Client: My target is a UrcA family protein from Pseudomonadota: MILSLILAFAVQEAPQDELNIEVVGRRLAAISATVSQGAGGKLGCALSETSGYAKLDEQLCRTATACVRKGARDSAGVKACIDKRKPALLADFKRSWRTGQ

The starting nanobody, numbered sequentially along its chain, is: EVQLVESGGGLVQAGGSLRLFCAASGFTVSDYSNSWLRQAPGKRREWVALIMADGGTFFADSVKDRFTISRDNAKNTVSLQMNSLKPEDTAIYFCARANRLRWGFEPEDYEYWGQGTQVTVSS

Co-folded model of the target and the binder:
């Protein structure tokens, strides 16, 4: 009986815009991108998880493909290049969130 | 429920033009990447054109400079303007919405599909 009450308290929803921005920042920091080359040299991208926002996911993928085009040749180089740019991506997202009011 | 419904297909003479429409419901088109793909008789489905959530566009080499992709956010539609049509453009054309975790130029990158609309280009 006691365990059932504890589980009910654990299902609180995330309530606020500021909490949502913090969650997005955490997801963005944890997301990894895989870049692949298709026919005609077009670069595709796959993410390990979504940030929760399609435009931010697209921007992360554009960053990842740009990193490969700039000459990152191994997984460590690609990761370092993407990680360097994640703070700017989050800053742009925060500005869009504020102006979207 | 996510739905995509294509329209505007038909029979057209080579060199002619046709405009396809994709009406979306259950999501906002400007929040996703949306594509047109096509399947010619006896062939595999191939990617044709893409419009990204941020408005960027991409085209298969075979249709570049002849096709234009756009969207109307007020009507929640994606359109494909096809000019200078050739017999090899004959196919069923599909509207598709991107999988959020994959951005690319293959059918496997898309999660939701319309029923398709037939385009036939006669010589």
């Amino acid at each position: 009986m006691i365990l059932s009450l504890i589980l009910a308290f654990a299902v609180q929803e995330a309530p606020q815009d500021e909490l949502n921005i913090e969650v997005v920042g955490r997801r963005l920091a944890a997301i990894s991108a895989t870049v692949s080359q298709g026919a005609g040299g077009k670069l595709g991208c796959a993410l390990s998880e979504t940030s929760g926002y399609a435009k931010l996911d697209e921007q992360l993928c554009r960053t990842a493909t740009a990193c490969v085009r700039k000459g990152a040749r191994d997984s460590a180089g690609v990761k370092a290049c993407i990680d360097k740019r994640k703070p700017a991506l989050l800053a742009d997202f925060k500005r869009s969130w504020r102006t979207g009011q | 429920e996510v739905q995509l419904v294509e329209s505007g297909g038909g029979l057209v003479q080579a060199g002619g033009s046709l405009r396809l429409f994709c009406a979306a419901s259950g999501f906002t088109v400007s929040d996703y990447s949306n594509s047109w793909l096509r399947q010619a008789p006896g062939k595999r489905r191939e990617w044709v054109a893409l419009i990204m959530a941020d408005g960027g566009t991409f085209f298969a080499d075979s249709v570049k400079d002849r096709f234009t992709i756009s969207r109307d956010n007020a009507k929640n539609t994606v359109s494909l303007q096809m000019n200078s049509l050739k017999p090899e453009d004959t196919a069923i054309y599909f509207c598709a919405r991107a999988n959020r975790l994959r951005w690319g130029f293959e059918p496997e990158d898309y999660e939701y599909w319309g029923q398709g609309t037939q385009v036939t280009v006669s010589s």

Where do they meet?

Consultant: At target strands carrying Lys42 to Leu47, the following loop, and a helix bearing Glu58 and Arg62. The binder's CDR2 faces the helix, while CDR3 pairs with the strand backbone. All structures and outcomes here are computed, not measured.

Client: My claim is that changing the binder's aspartate 54 to alanine and glycine 56 to serine improves binding. Agreed?

Consultant: No, predicted binding is about equal, so the parent sequence, our best so far, stays. Asp54's salt bridge to target Arg62 and backbone hydrogen bond to target Glu58 disappear, but relieving repulsion from Glu58 may compensate.

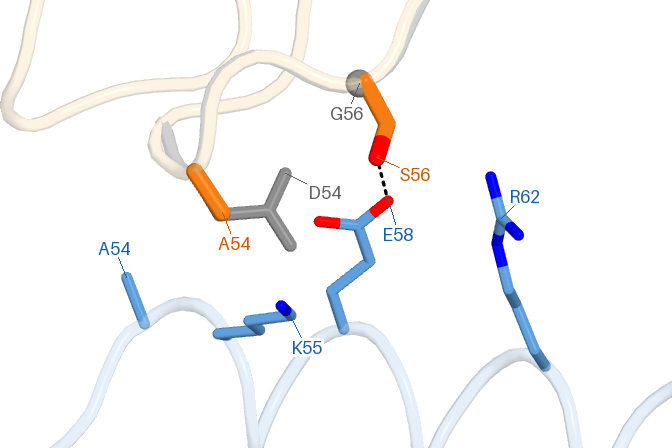
Aspartate 54 to alanine and glycine 56 to serine, old side chains gray and new orange, with target Glu58 and Arg62 blue. These views use one predicted model apiece and draw its polar contacts as dashes; the text follows the consensus of the predictions, so the two can differ.

Client: Does binding survive methionine 52 to threonine with aspartate 54 to alanine?

Consultant: Yes, and it is predicted to improve, making this the parent sequence. Where Met52 only packed, Thr52 hydrogen-bonds to target Glu58, and binder Ala54 settles against the helix. A hydroxyl probably suits that glutamate better than a neighboring acid does.

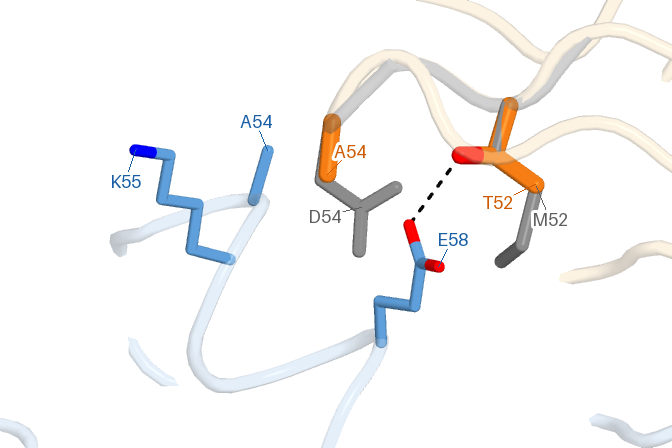
Methionine 52 to threonine and aspartate 54 to alanine, beside target Lys55 and Glu58.

Client: Would you keep leucine 101 to tyrosine with phenylalanine 105 to histidine?

Consultant: Drop it; modelled binding suffers. Tyr101 trades target Glu49 for Leu47, while His105 gains a hydrogen bond to target Leu43's backbone but leaves Gly44. That bond may not repay the lost hydrophobic packing.

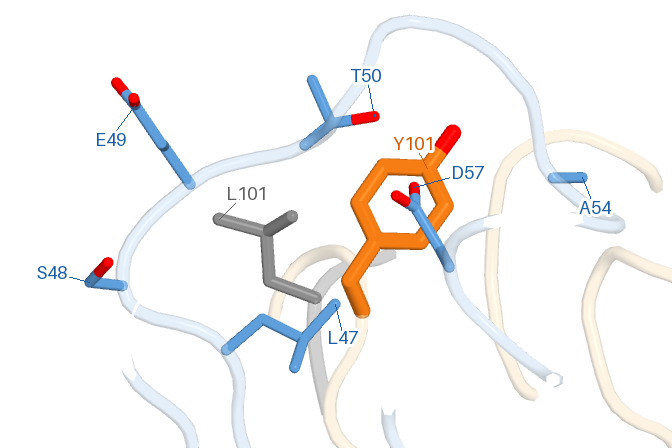
Leucine 101 to tyrosine, near target Leu47, Glu49 and Thr50.

Client: Will leucine 101 to asparagine with tryptophan 103 to phenylalanine bind worse?

Consultant: No, about equally in the prediction, so the parent sequence stands. Both positions retain their backbone hydrogen bonds, to target Leu47 and Cys45, which may explain the tolerance.

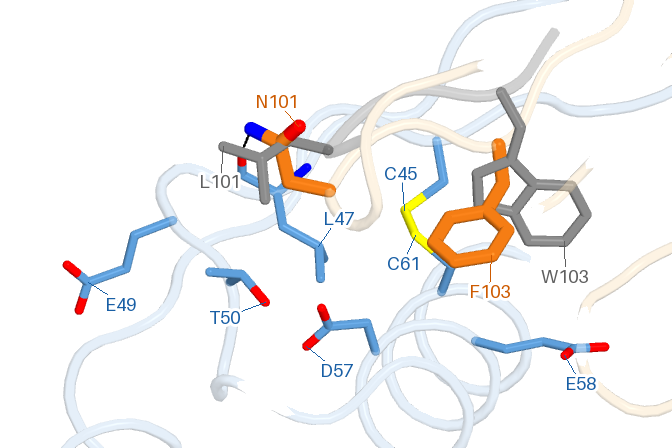
Leucine 101 to asparagine and tryptophan 103 to phenylalanine, along target Cys45 and Leu47.

Client: True or false: glycine 56 to serine with phenylalanine 58 to arginine favors binding.

Consultant: True, as computed, and both carry forward. Gly56 only grazed target Glu58 and Arg62, whereas Ser56 hydrogen-bonds to both. Framework Arg58 lands near target Arg69, a like charge, so serine seems the likelier contributor, though neither is isolated.

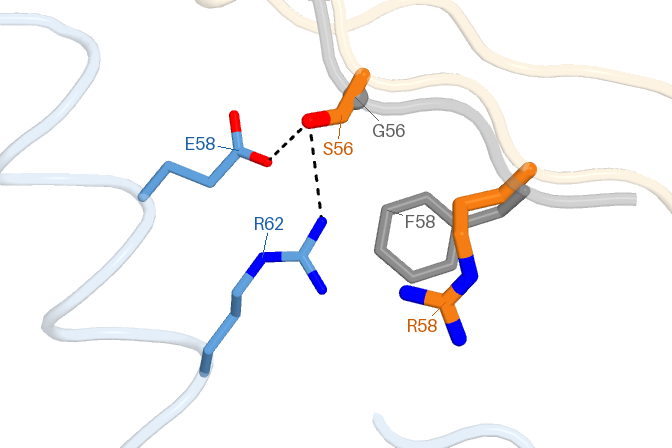
Glycine 56 to serine and phenylalanine 58 to arginine, with target Glu58 and Arg62.

Client: Alanine 53 to proline with tryptophan 103 to phenylalanine makes a better binder. Agree or disagree?

Consultant: Agree; predicted binding improves, and this becomes the parent sequence. Pro53 rests against target Ala54, which alanine hardly reached, while Phe103 loses target Leu47. Proline may steady CDR2, but the replacements share the result.

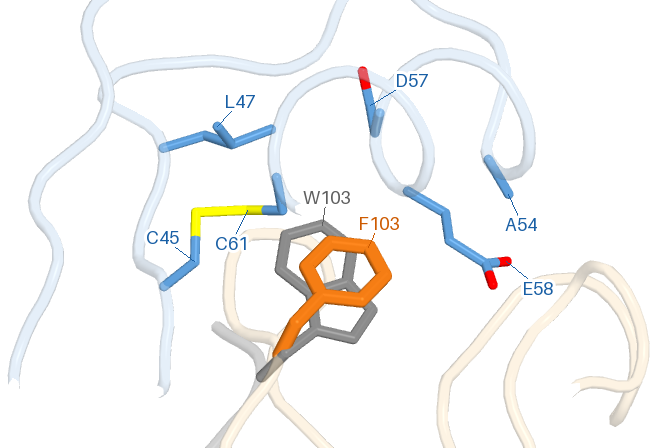
Tryptophan 103 to phenylalanine, among target Leu47, Asp57, Glu58 and Cys61.

Client: Does binding withstand arginine 102 to lysine with phenylalanine 105 to serine?

Consultant: No, it is expected to weaken greatly, and no reliable pose emerges. Arg102 lay against target Ala46, and Phe105 covered target Lys42 to Gly44, a surface serine is probably too small to span.

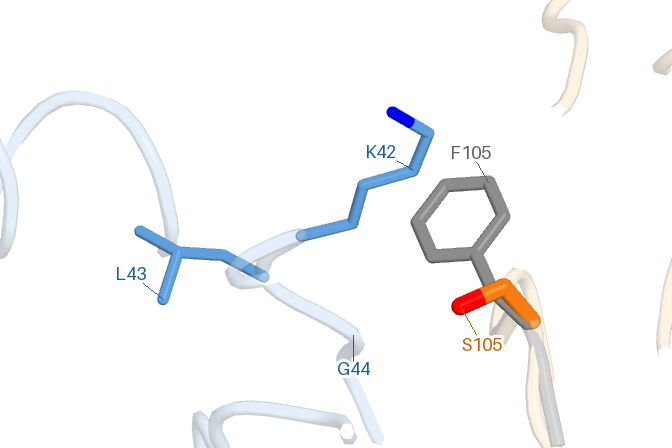
Phenylalanine 105 to serine, overlaid on the earlier pose by target Lys42 to Gly44.

Client: Keep or drop asparagine 99 to lysine with phenylalanine 103 to tryptophan?

Consultant: Keep it as the parent sequence; computed binding improves. The larger ring regains target Leu47, plausibly filling the space between strand and helix. Neither residue at 99 makes a lasting contact, so its part is unexplained.

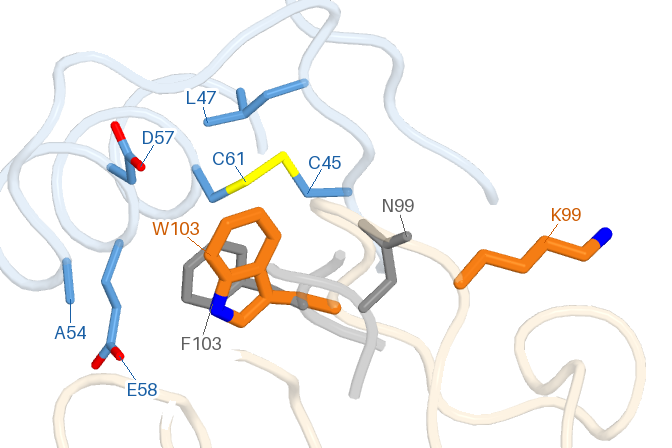
Asparagine 99 to lysine and phenylalanine 103 to tryptophan, with target Leu47 and Cys61.

Client: Is threonine 52 to methionine with tryptophan 103 to histidine going to bind worse?

Consultant: Yes, far worse in the model. Thr52's hydrogen bond to target Glu58 and Trp103's contacts vanish, and the binder shifts, perhaps because both loops lose their anchors.

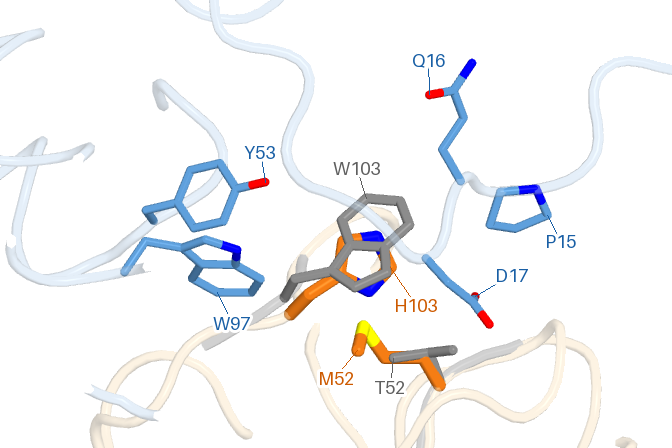
Threonine 52 to methionine and tryptophan 103 to histidine, with target Gln16, Tyr53 and Trp97.

Client: True or false: arginine 102 to tryptophan with tryptophan 103 to phenylalanine helps.

Consultant: False; it is predicted to disfavor binding. Trp102 meets only target Ala46, as arginine did, while Phe103's packing shrinks to target Cys61. Binder Arg100 also loses its salt bridge to target Glu49.

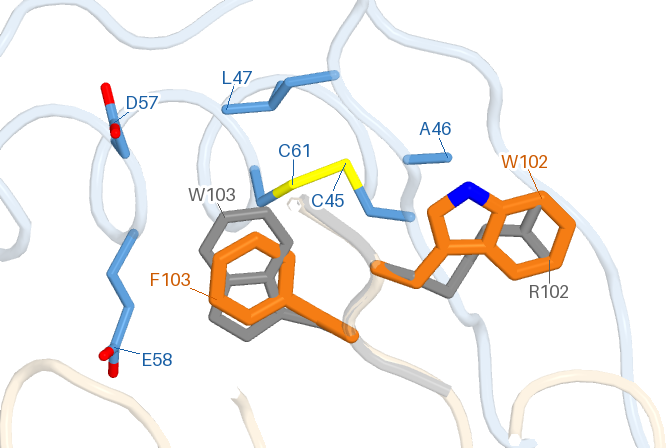
Arginine 102 to tryptophan and tryptophan 103 to phenylalanine, beside target Ala46 and Cys61.

Client: Suppose I call alanine 54 to valine with glycine 104 to alanine an improvement. Do you agree?

Consultant: I disagree; predicted binding is far worse. Val54 touches the same helix residues, while position 104 loses a faint contact with target Gly44 and Arg100's bridge breaks. That hardly explains so large a drop; CDR3 may need glycine's backbone freedom.

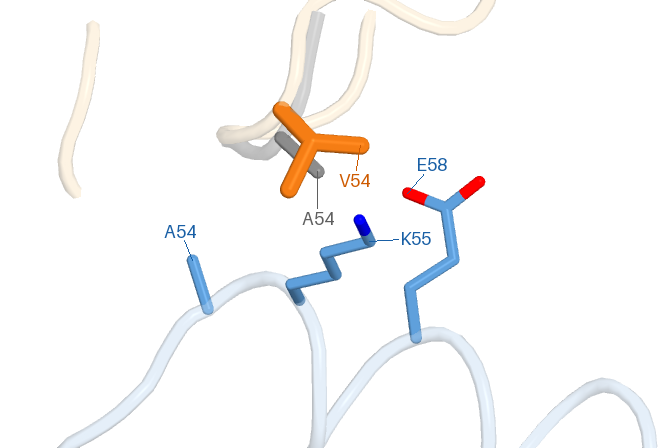
Alanine 54 to valine, facing target Ala54, Lys55 and Glu58.

Client: Is binding intact after leucine 101 to tyrosine and glycine 104 to histidine?

Consultant: No, computed binding falls sharply, with no dependable pose. Leu101 fitted against target Leu47, Glu49 and Thr50, and Gly104 skimmed target Gly44. Added bulk at either position could disturb the strand pairing.

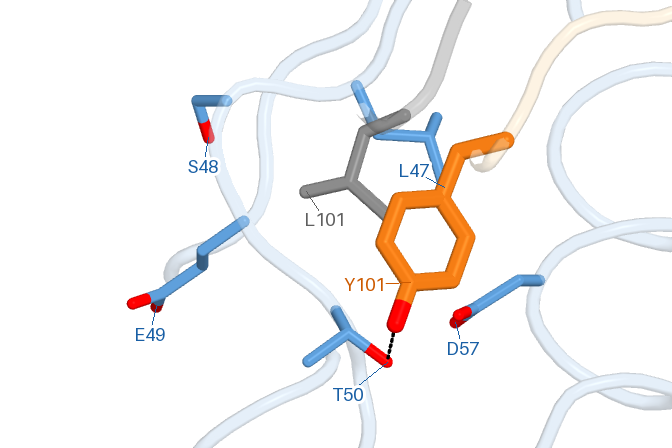
Leucine 101 to tyrosine, alongside target Leu47 to Thr50.

Client: Would you keep tryptophan 103 to arginine with glutamate 106 to isoleucine?

Consultant: Drop it; expected binding suffers badly, and the placement is uncertain. Arginine puts charge where a ring packed, and isoleucine's side chain cannot hydrogen-bond to target Ala39's backbone as Glu106 did. Either could matter.

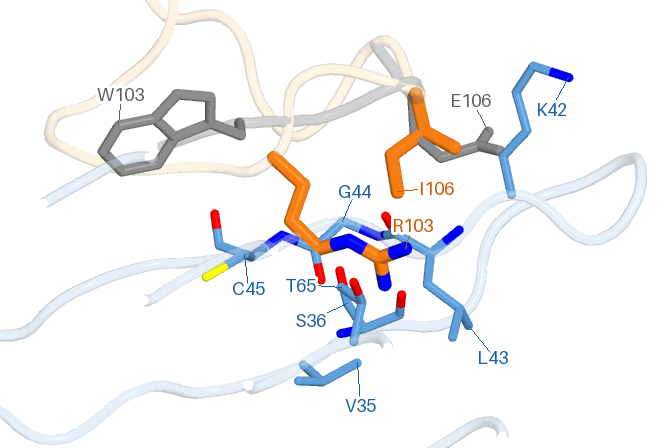
Tryptophan 103 to arginine and glutamate 106 to isoleucine, overlaid on the earlier pose near target Lys42 to Cys45.

Client: Does the variant with threonine 52 to serine and tryptophan 103 to phenylalanine bind worse?

Consultant: Yes, much worse, by prediction. Ser52 still hydrogen-bonds to target Glu58 but no longer packs there, Phe103 leaves target Leu47, Asp57 and Glu58, and Arg100's bridge goes. Hydrogen bonds apparently need packing around them.

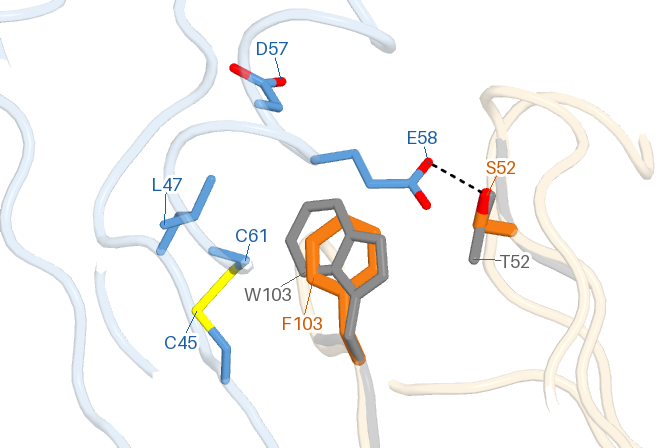
Threonine 52 to serine and tryptophan 103 to phenylalanine, near target Leu47 and Glu58.

Client: True or false: threonine 52 to valine with tryptophan 103 to lysine favors binding.

Consultant: False; modelled binding is far weaker, without a trustworthy pose. Valine has threonine's shape but no hydroxyl for target Glu58, and lysine probably cannot substitute for a broad ring.

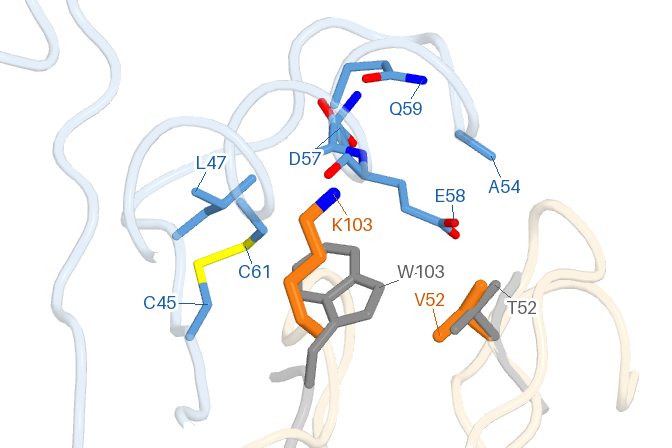
Threonine 52 to valine and tryptophan 103 to lysine, overlaid on the earlier pose by target Glu58 and Cys61.

Client: Threonine 52 to isoleucine with leucine 101 to isoleucine binds better. Agreed?

Consultant: No, it is predicted to bind far worse. Ile101 preserves leucine's contacts, but Ile52 loses the hydrogen bond to target Glu58. The binder's Ser56 and Arg100 also release target Arg62 and Glu49, suggesting a disrupted polar network.

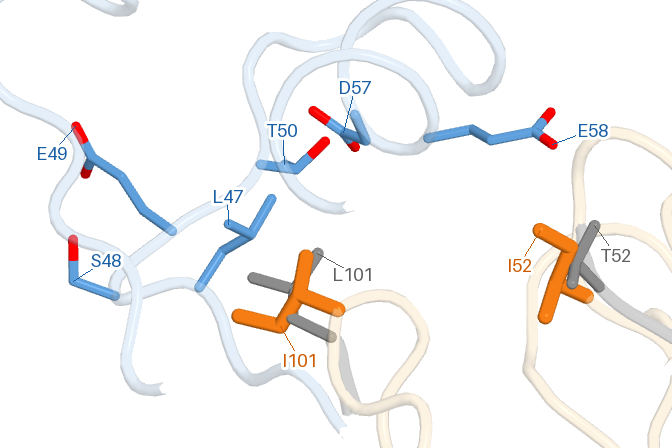
Threonine 52 to isoleucine and leucine 101 to isoleucine, with target Leu47 and Glu58.

Client: Does binding survive arginine 102 to isoleucine with glutamate 106 to arginine?

Consultant: No, predicted binding drops steeply and the pose moves. Position 102 leaves target Ala46 for the helix, and 106 loses its hydrogen bond to target Ala39. Reversing that charge may contribute.

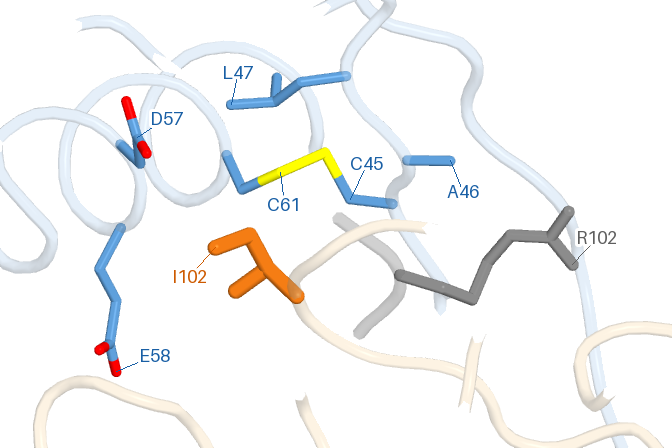
Arginine 102 to isoleucine, with target Ala46, Asp57 and Glu58.

Client: Keep or drop serine 56 to methionine with tryptophan 103 to glycine?

Consultant: Drop it; computed binding suffers greatly, and no convincing pose remains. The likely costs are Ser56's hydrogen bonds to target Glu58 and Arg62, and the entire ring at 103.

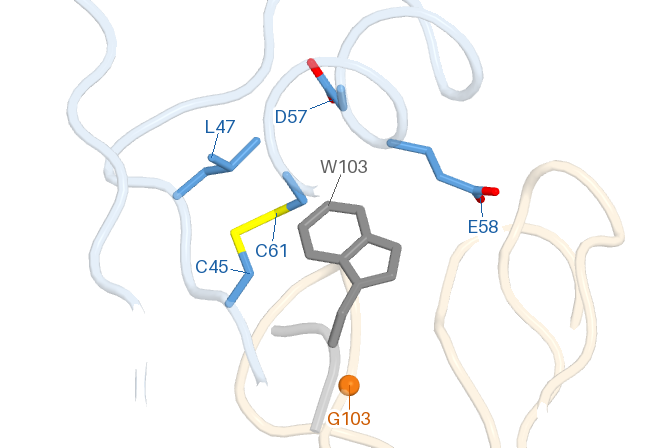
Tryptophan 103 to glycine, overlaid on the earlier pose among target Cys45, Leu47 and Cys61.

Client: Which variant is best overall?

Consultant: The one carrying Thr52, Pro53, Ala54, Ser56, Arg58 and Lys99, with Trp103 restored. It is predicted to bind far better than the start, with a confidently modelled interface: EVQLVESGGGLVQAGGSLRLFCAASGFTVSDYSNSWLRQAPGKRREWVALITPAGSTRFADSVKDRFTISRDNAKNTVSLQMNSLKPEDTAIYFCARAKRLRWGFEPEDYEYWGQGTQVTVSS

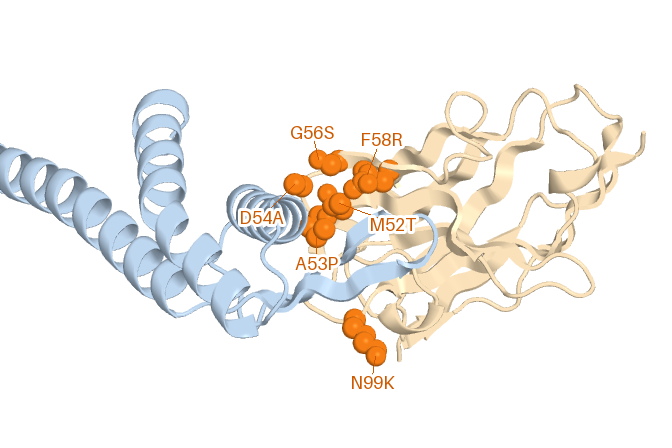
The final complex, target pale blue and binder pale orange, with side chains that differ from the start as orange spheres.

Client: So what does this target want from a binder?

Consultant: In CDR2, the predictions favor small, uncharged residues facing target Glu58 and Arg62: Thr52 for both hydrogen bonding and packing, Ser56 for its hydroxyl, and compact Pro53 and Ala54 between them.

In CDR3, they favor backbone pairing through Leu101 and Trp103, with a large aromatic at 103 spanning strand and helix; phenylalanine serves only in some combinations. They also favor keeping Gly104 and hydrophobic Phe105. Around the rim, Arg100 pairs with target Glu49, Glu106 reaches target Ala39, and framework Trp47 and Asp61 hold target Lys42.

They disfavor variants that give up Thr52, put a small or charged residue at 103, enlarge 104, make 105 polar, or replace Arg102 or Glu106. Because the replacements come in pairs, each single-position preference remains an inference.